Fitting a minibinder to a LytTr DNA-binding domain

How does a small helical protein grip a surface made largely of arginine, lysine, asparagine and hydroxyl side chains? Such groups are comfortable in water, and a binder must compensate them for the water it displaces. This is the problem posed by a site on the LytTr DNA-binding domain-containing protein from Flavisolibacter. Nothing here has been measured: the structures and all effects on binding are a model's predictions.

The target sequence is: MEALTTMKKKKTRLVVRKGNENIALKVEDIAFIYRDNTIIVAVDKEEKKYLCDRNLSALEEELDESMFFRANRKYLVNIQYIRGFKSFEKVKLEVSLLIPTCNHSIIISQETAPLFKKWINEE

The starting minibinder, 89 residues long, is: LAYYIVRLLENRAFDIAYEILSAIKDQPEVFASVMKEVVEAFIDSGAPDLEIAKFLYKVYDSVDFYNEGLDNLLEKFDQEVRENIERNQ

Predicted complex (target, then binder):
């Protein structure tokens, strides 16, 4: 399995849906993307929600890995909207964002925590 | 065990399948192994099914542990379901 497909240009826009409208949303304006069962929702900097046709694994592959981190099976988070993180249940991390995240709990597992800490400290 | 769950899901016996899978949630490696076999069977059959995808995520989302292999298989199956819906529109 190829470990890296580096050098390719990453998307700057993501086509999403709001109602009957297709919107070419700037990737930099997406604060986080989440999965609710089989539904994928992008949340922008103004807390507006959009439906994505792609699942999180496909989005993770298409989006800039320096900008988005797969926090867990339900969340992709944008570094530019991360306020911080704190210990959760001793060994896990809870991520806080610069926008309100009512009804969202973004938890990083003990196994993933070292990767997240490395990622957020990289330039 | 995976064979019986596959048969149950094909017959839309979701409540029974849920009960069986819930009984092994406390054994993460057994749960993950059974779930992987179930997901692989549906991927290999080439018959994407939204109701089955919804069920499998319901079960997986009900446990607190992570399994990278199971996660990857579920997302592969989900992607096939999404592509099938797009083709039939």

The binder's fourth helix lies against target Arg35, Asn37 and Thr38. The end of that helix and the following loop hold target Arg73 through backbone hydrogen bonds, while the fifth helix meets target Asp53, Asn55, Ser57 and Arg70. Every replacement is in the binder, and each mutant is made from and compared with the template, the best design so far.

What happens when A53Q, Y60W and D71E are made together? Tyr60 rests against target Arg73 and hydrogen-bonds to it through its backbone, while Ala53 grazes target Thr38 and Asp71 grazes Arg73. The mutant is a far poorer predicted binder, and the model cannot place it reliably. Tryptophan may be too bulky beside Arg73, but any of the three enlargements could be responsible.

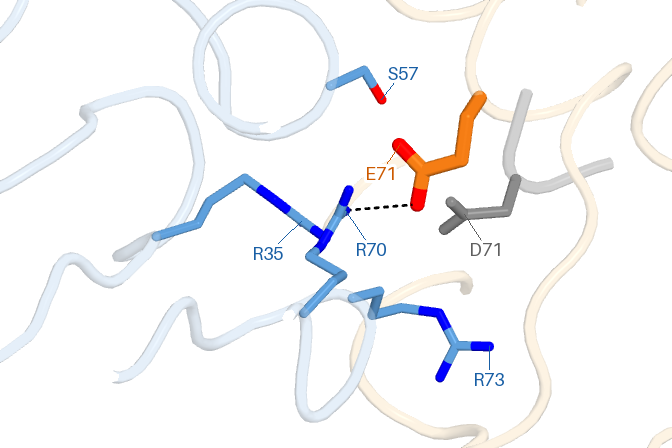
D71E with target Arg35, Ser57, Arg70 and Arg73, showing the old side chain in gray, the new one in orange and target residues in blue. Dashes in these pictures mark polar contacts in a single prediction; the discussion ignores those that don't recur across predictions.

How do Y57Q, D64E and E75R fare? Tyr57 lies across target Arg35, Asn37 and Thr38, and Asp64 just reaches target Lys92. Glu75 forms a salt bridge with target Arg70 and hydrogen bonds with target Asn55 and Ser57. The result is a much poorer predicted binder with no dependable placement. Putting arginine opposite Arg70 plausibly turns attraction into repulsion, though losing the tyrosine ring may also matter.

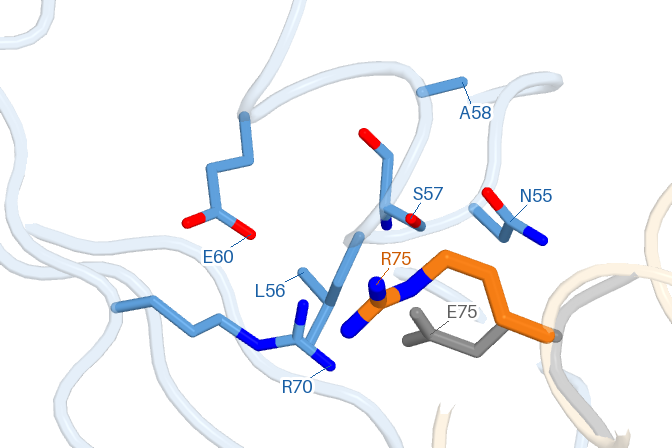
E75R laid onto the template's pose, with target Asn55, Ser57, Glu60 and Arg70.

What about A53E, K54P and V63A? Ala53 sits at the edge of target Thr38, Lys54 leans on target Asn37 and bonds to it through its backbone, and the backbone of Val63 bonds to target Arg73. This is a far poorer predicted binder, and its position on the target is uncertain. Proline is a natural suspect because it disrupts helical hydrogen bonding, but its effect is not isolated.

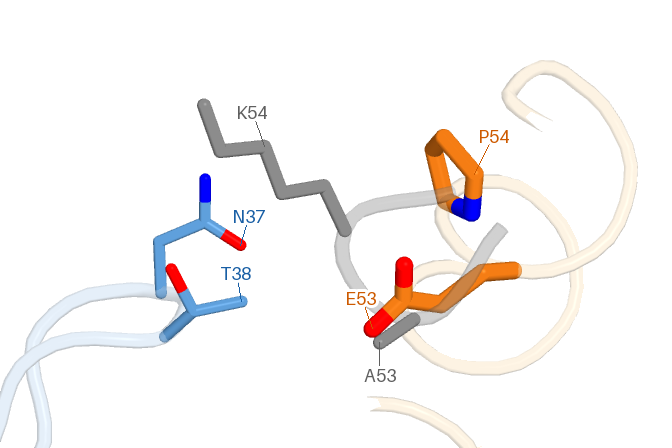
K54P and A53E with target Asn37 and Thr38.

Does it matter if E75D shortens the fifth-helix acid that meets target Asn55, Ser57 and Arg70? It does: this mutant is a far better predicted binder and becomes the template. Aspartate keeps the same interactions, and binder Tyr66 now rests on target Ser109 and Glu111. A shorter acid has less flexibility to lose on binding and may seat the helix and neighboring loop a little differently.

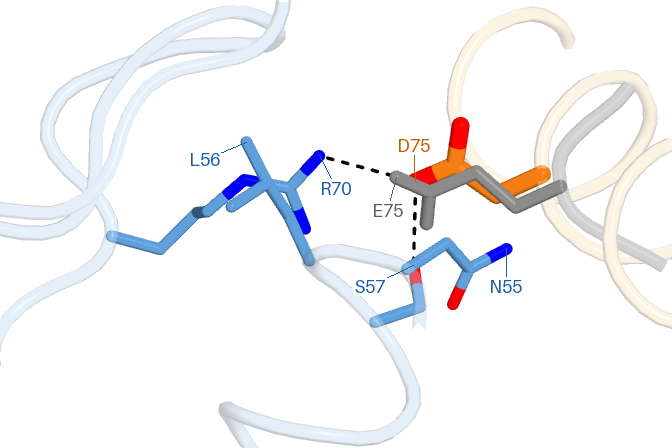
E75D with target Asn55, Leu56, Ser57 and Arg70.

What does K76E do next door, where the lysine has no lasting contact with the target? It gives a much poorer predicted binder. The glutamate finds no steady partner either, and binder Tyr66 loses touch with target Ser109 and Glu111. The effect seems indirect, and the local contacts do not explain it.

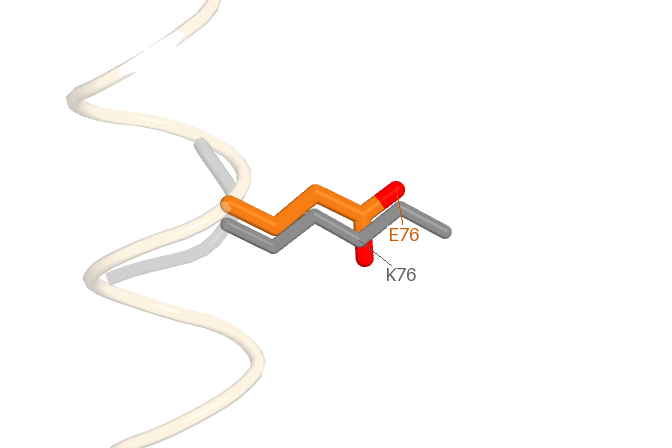
K76E, with no target residue near enough to draw.

What follows from D61E, which lengthens a fourth-helix acid that forms salt bridges with target Arg35 and Arg73 and lies against target Lys74? Although the charge is unchanged, the mutant is a far poorer predicted binder, without a convincing docked arrangement. The extra methylene probably carries the carboxylate beyond the spot where it can serve both arginines.

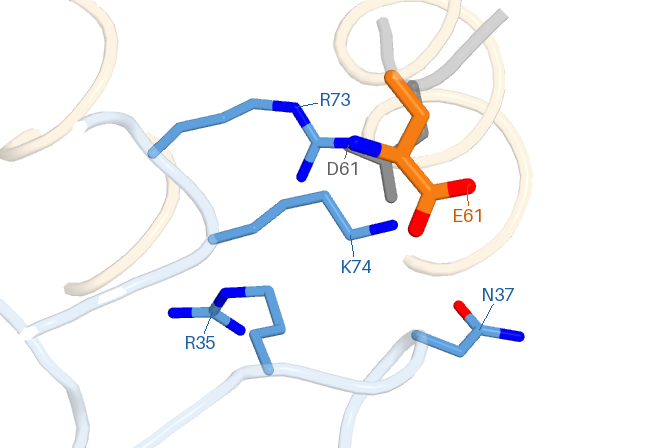
D61E with target Arg35, Asn37, Arg73 and Lys74.

And if D61P comes with D64S and Q79R? Asp61 pairs with target Arg35 and Arg73, whereas Asp64 only brushes target Arg73 and Lys92, and Gln79 skims target Asn55 and Ala58. A much poorer predicted binder results, one the model cannot settle on the target. Proline removes the acid and may distort the helix, although the other replacements could contribute.

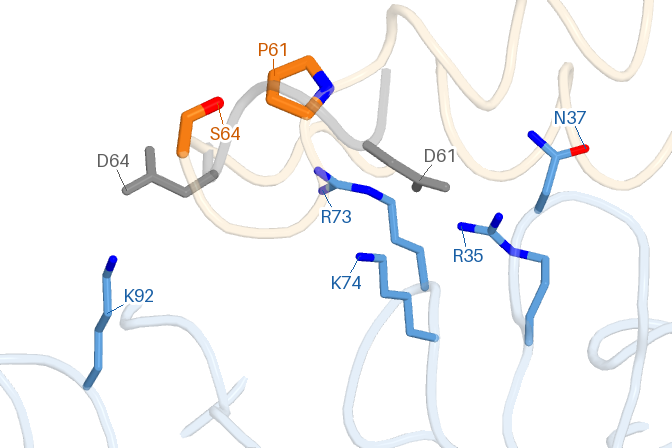
D61P and D64S laid onto the template's pose, with target Arg35, Arg73, Lys74 and Lys92.

What comes of A53I, G69E and D71T? Ala53 scarcely reaches target Thr38, Gly69 has no steady partner, and Asp71 lies against target Arg73 in this template. The mutant is a better predicted binder, and all three replacements are carried forward. Ile53 now packs against Thr38, Thr71 stays against Arg73, and Glu69 makes no lasting contact. Binder Tyr66 trades target Glu111 for target Asn72 and Arg73. Isoleucine may fill spare room beside Thr38, but the credit belongs to the set.

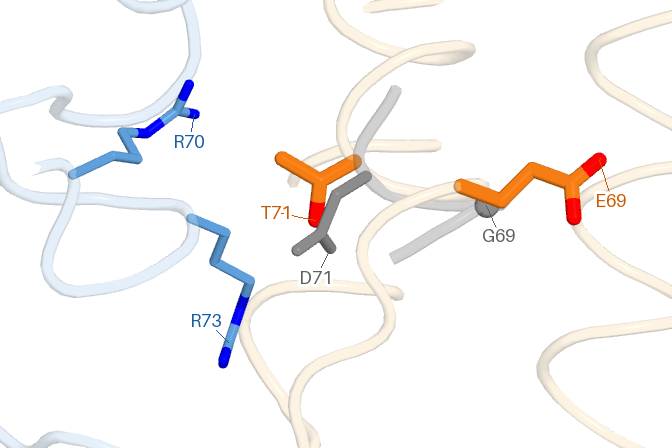
D71T and G69E with target Arg70 and Arg73.

How does the template respond to D61H, at the aspartate that bridges target Arg35 and Arg73? It turns into a far poorer predicted binder with no trustworthy placement. Histidine is bulkier and mostly neutral, so it presumably cannot stand in for a compact negative charge between arginines.

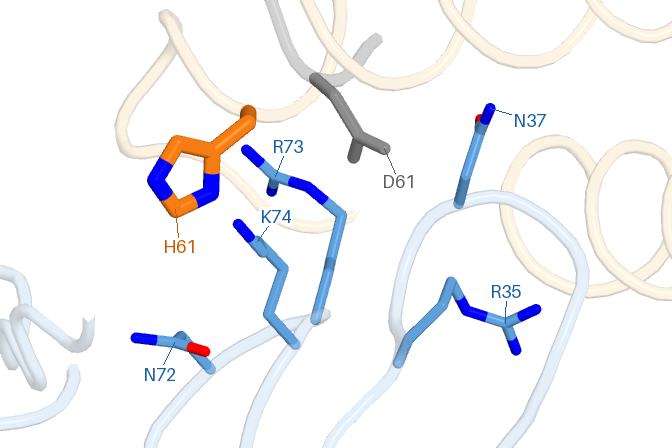
D61H with target Arg35, Asn37, Asn72, Arg73 and Lys74.

What is the effect of Y66D, in the loop where tyrosine touches target Asn72, Arg73 and Ser109? A better predicted binder emerges and takes over as the template. Asp66 gives up Ser109 but stays against Asn72 and Arg73, adding a salt bridge to that arginine and a hydrogen bond to its backbone. These directed polar interactions appear to be worth more than the ring's broader contact.

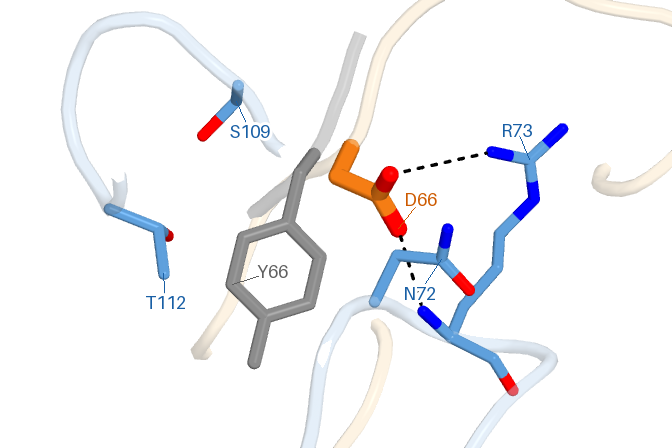
Y66D with target Asn72, Arg73, Ser109 and Thr112.

What about a similar exchange, Y60E, at the tyrosine that lies against target Arg73 and offers it a backbone hydrogen bond? This one is a poorer predicted binder. Glu60 keeps those contacts and gains a salt bridge to target Arg35, but binder Asp66 loses its packing against target Asn72 and Arg73 and its bond to the Arg73 backbone. The new ion pair seems to come at the expense of the loop's fit.

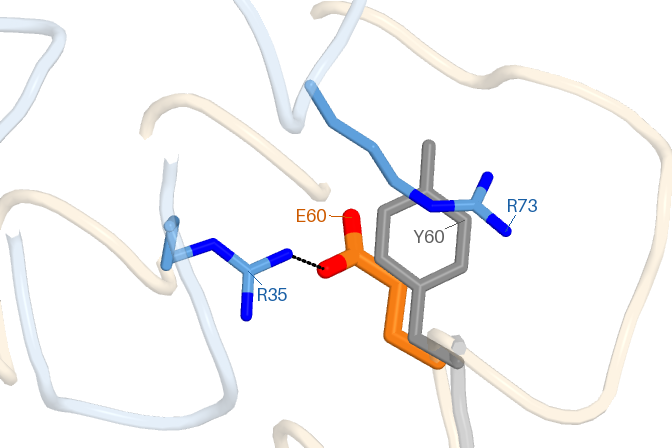
Y60E with target Arg35 and Arg73.

How does D78Y play out in the fifth helix, where Asp78 hydrogen-bonds to target Asn55? The mutant is a much poorer predicted binder. Tyr78 lies against target Thr38 and Asn55 and bonds to the Thr38 backbone. Meanwhile binder Arg82 loses its own hold on that backbone and on Asn55, and binder Ile53 leaves Thr38. The ring probably makes its contacts by displacing useful neighbors.

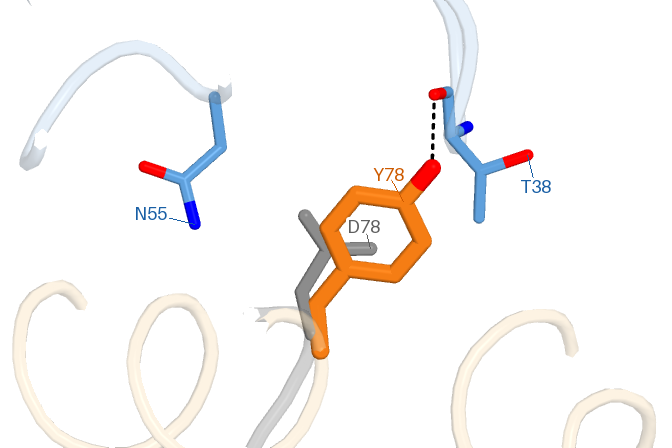
D78Y with target Thr38 and Asn55.

Does Q79N change anything, given that Gln79 lightly touches target Asn55 and Ala58? The mutant is about as good a predicted binder as the template, which is retained. Asn79 still grazes Asn55, suggesting that amide length matters little at this fringe.

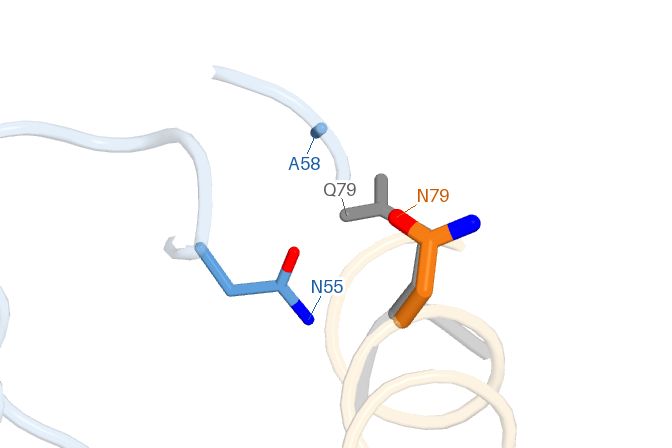
Q79N with target Asn55 and Ala58.

What if D78E lengthens the acid that bonds to target Asn55? Predicted binding is essentially unchanged, and the template keeps Asp78. Glu78 preserves the hydrogen bond, binder Asp75 gains one to the backbone of target Ser57, and binder Arg82 slips off Asn55. This position apparently has room for either acid.

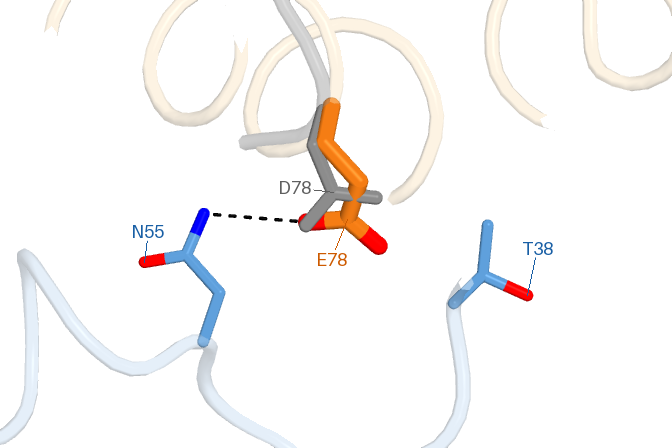
D78E with target Thr38 and Asn55.

Where do I53F, K54L and D75Y lead? Ile53 sits against target Thr38, Lys54 against target Asn37, and Asp75 engages target Asn55, Ser57 and Arg70. They yield a far poorer predicted binder that the model cannot dock with confidence. Losing the acid opposite Arg70 is a likely cause, though the two hydrophobic replacements may share the blame.

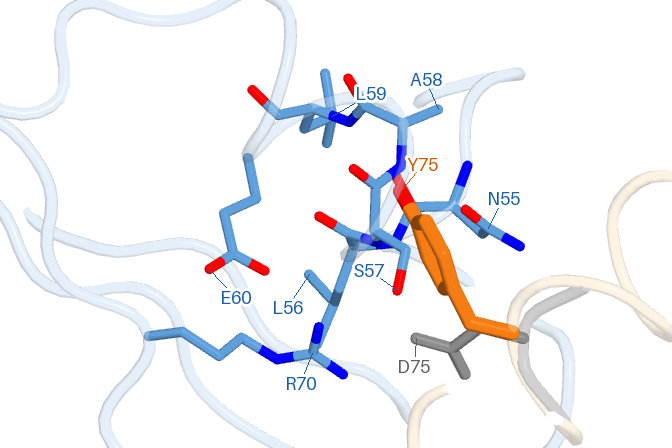
D75Y laid onto the template's pose, with target Asn55, Ser57, Glu60 and Arg70.

What do Y60S, D61E and Q79D do together? Tyr60 flanks target Arg73, Asp61 pairs with target Arg35 and Arg73, and Gln79 is just within reach of target Asn55 and Ala58. The combination is a much poorer predicted binder, with no clear binding orientation. D61E alone has the same effect on an earlier template, so it may be sufficient here.

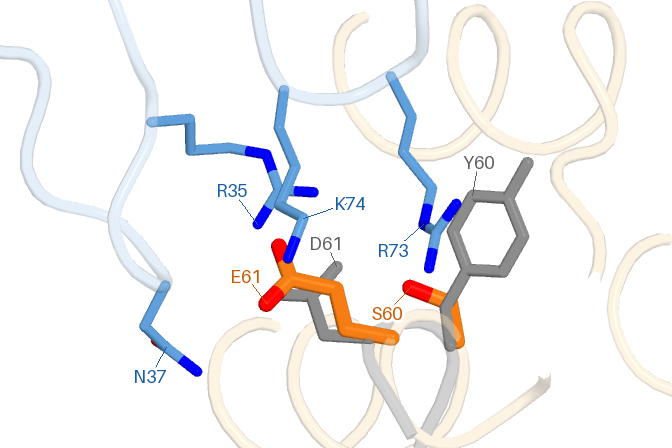
D61E and Y60S laid onto the template's pose, with target Arg35, Asn37, Arg73 and Lys74.

Is there any effect from A41K, at a third-helix alanine with no steady target contact? The mutant is neither a noticeably better nor a poorer predicted binder, and the template stands. Lys41 also finds no partner, probably because it lies outside the interface.

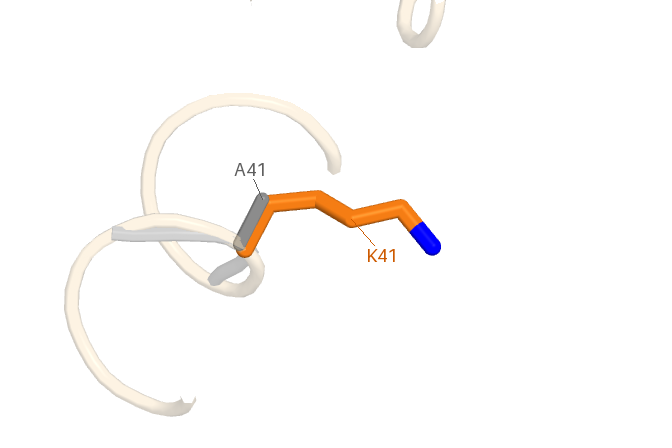
A41K, with no target residue near enough to draw.

What happens when D66R reverses the charge of the loop residue that touches target Asn72 and pairs with target Arg73? The outcome is a far poorer predicted binder. Arg66 instead rests on target Ser109 and hydrogen-bonds to target Thr112, and binder Asp61 picks up target Lys74. The backbones of binder Tyr60 and Phe65, however, let go of Arg73. Repulsion between the arginines likely unsettles the loop.

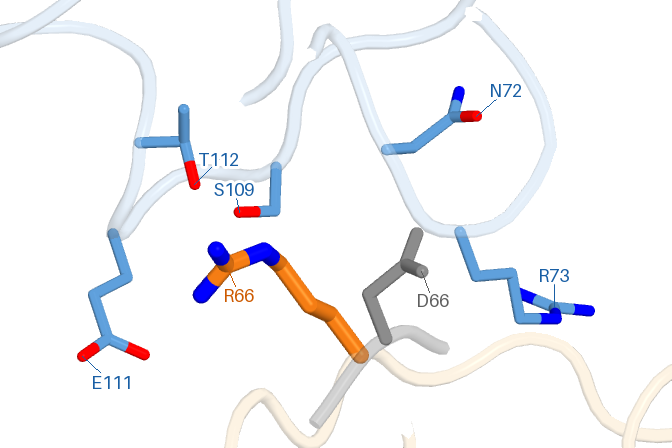
D66R with target Asn72, Arg73, Ser109 and Thr112.

How about D66A, D78R and R82A? Asp66 pairs with target Arg73, Asp78 bonds to target Asn55, and Arg82 touches Asn55 while bonding to the backbones of target Thr38 and Asp53. This mutant is a much poorer predicted binder. Ala66 hardly reaches Arg73, and Ala82 has no lasting contact. Arg78 takes over the backbone bonds and lies against target Thr38 and Ile40, and other contacts appear, including a bond from binder Asn72 to target Ser57. These gains apparently cannot cover the losses, though the three effects cannot be separated.

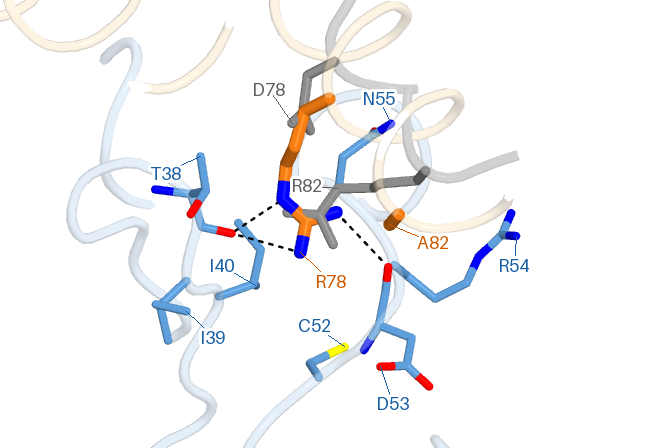
D78R and R82A with target Thr38, Ile40, Asp53 and Asn55.

The best design overall carries A53I, Y66D, G69E, D71T and E75D, and it is a far better predicted binder than the starting design, with a confidently modelled interface.

Its sequence is: LAYYIVRLLENRAFDIAYEILSAIKDQPEVFASVMKEVVEAFIDSGAPDLEIIKFLYKVYDSVDFDNEELTNLLDKFDQEVRENIERNQ

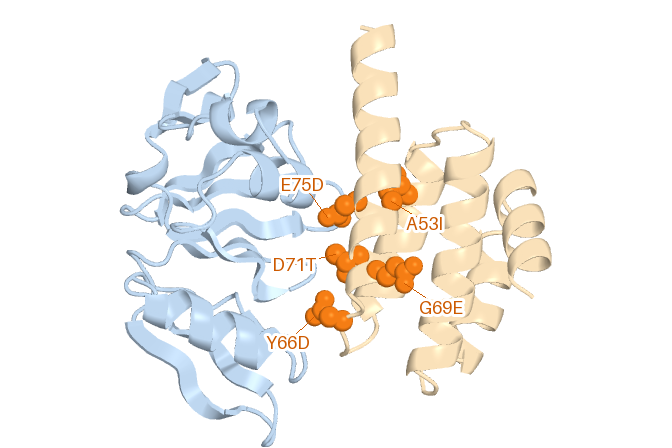
The whole final complex, with the target in pale blue, the binder in pale orange and side chains that differ from the start as orange spheres.

The predictions favor short acids placed precisely against this target's arginines: binder Asp61 between target Arg35 and Arg73, binder Asp66 against Arg73, and binder Asp75 beside target Arg70, Asn55 and Ser57. Length counts as well as charge, since aspartate is preferred to glutamate at both 61 and 75. Target Arg73 is the hub, also held by the backbones of binder Tyr60, Val63 and Phe65 and flanked by the side chains of binder Tyr60 and Thr71.

Around these anchors, the favored design lays binder Ile53, Lys54 and Tyr57 over target Arg35, Asn37 and Thr38, and uses binder Arg82 to reach the target's backbone, although none of these binder positions is varied alone. Either acid at binder position 78 suits target Asn55. The predictions argue against positive charge at binder position 66 and probably 75, a bulky ring at 78 and, less certainly, proline in the fourth helix. They also discourage adding acids simply because the site is basic: glutamate at binder position 60 or 76 gives a poorer predicted binder, in each case with contacts lost in the loop.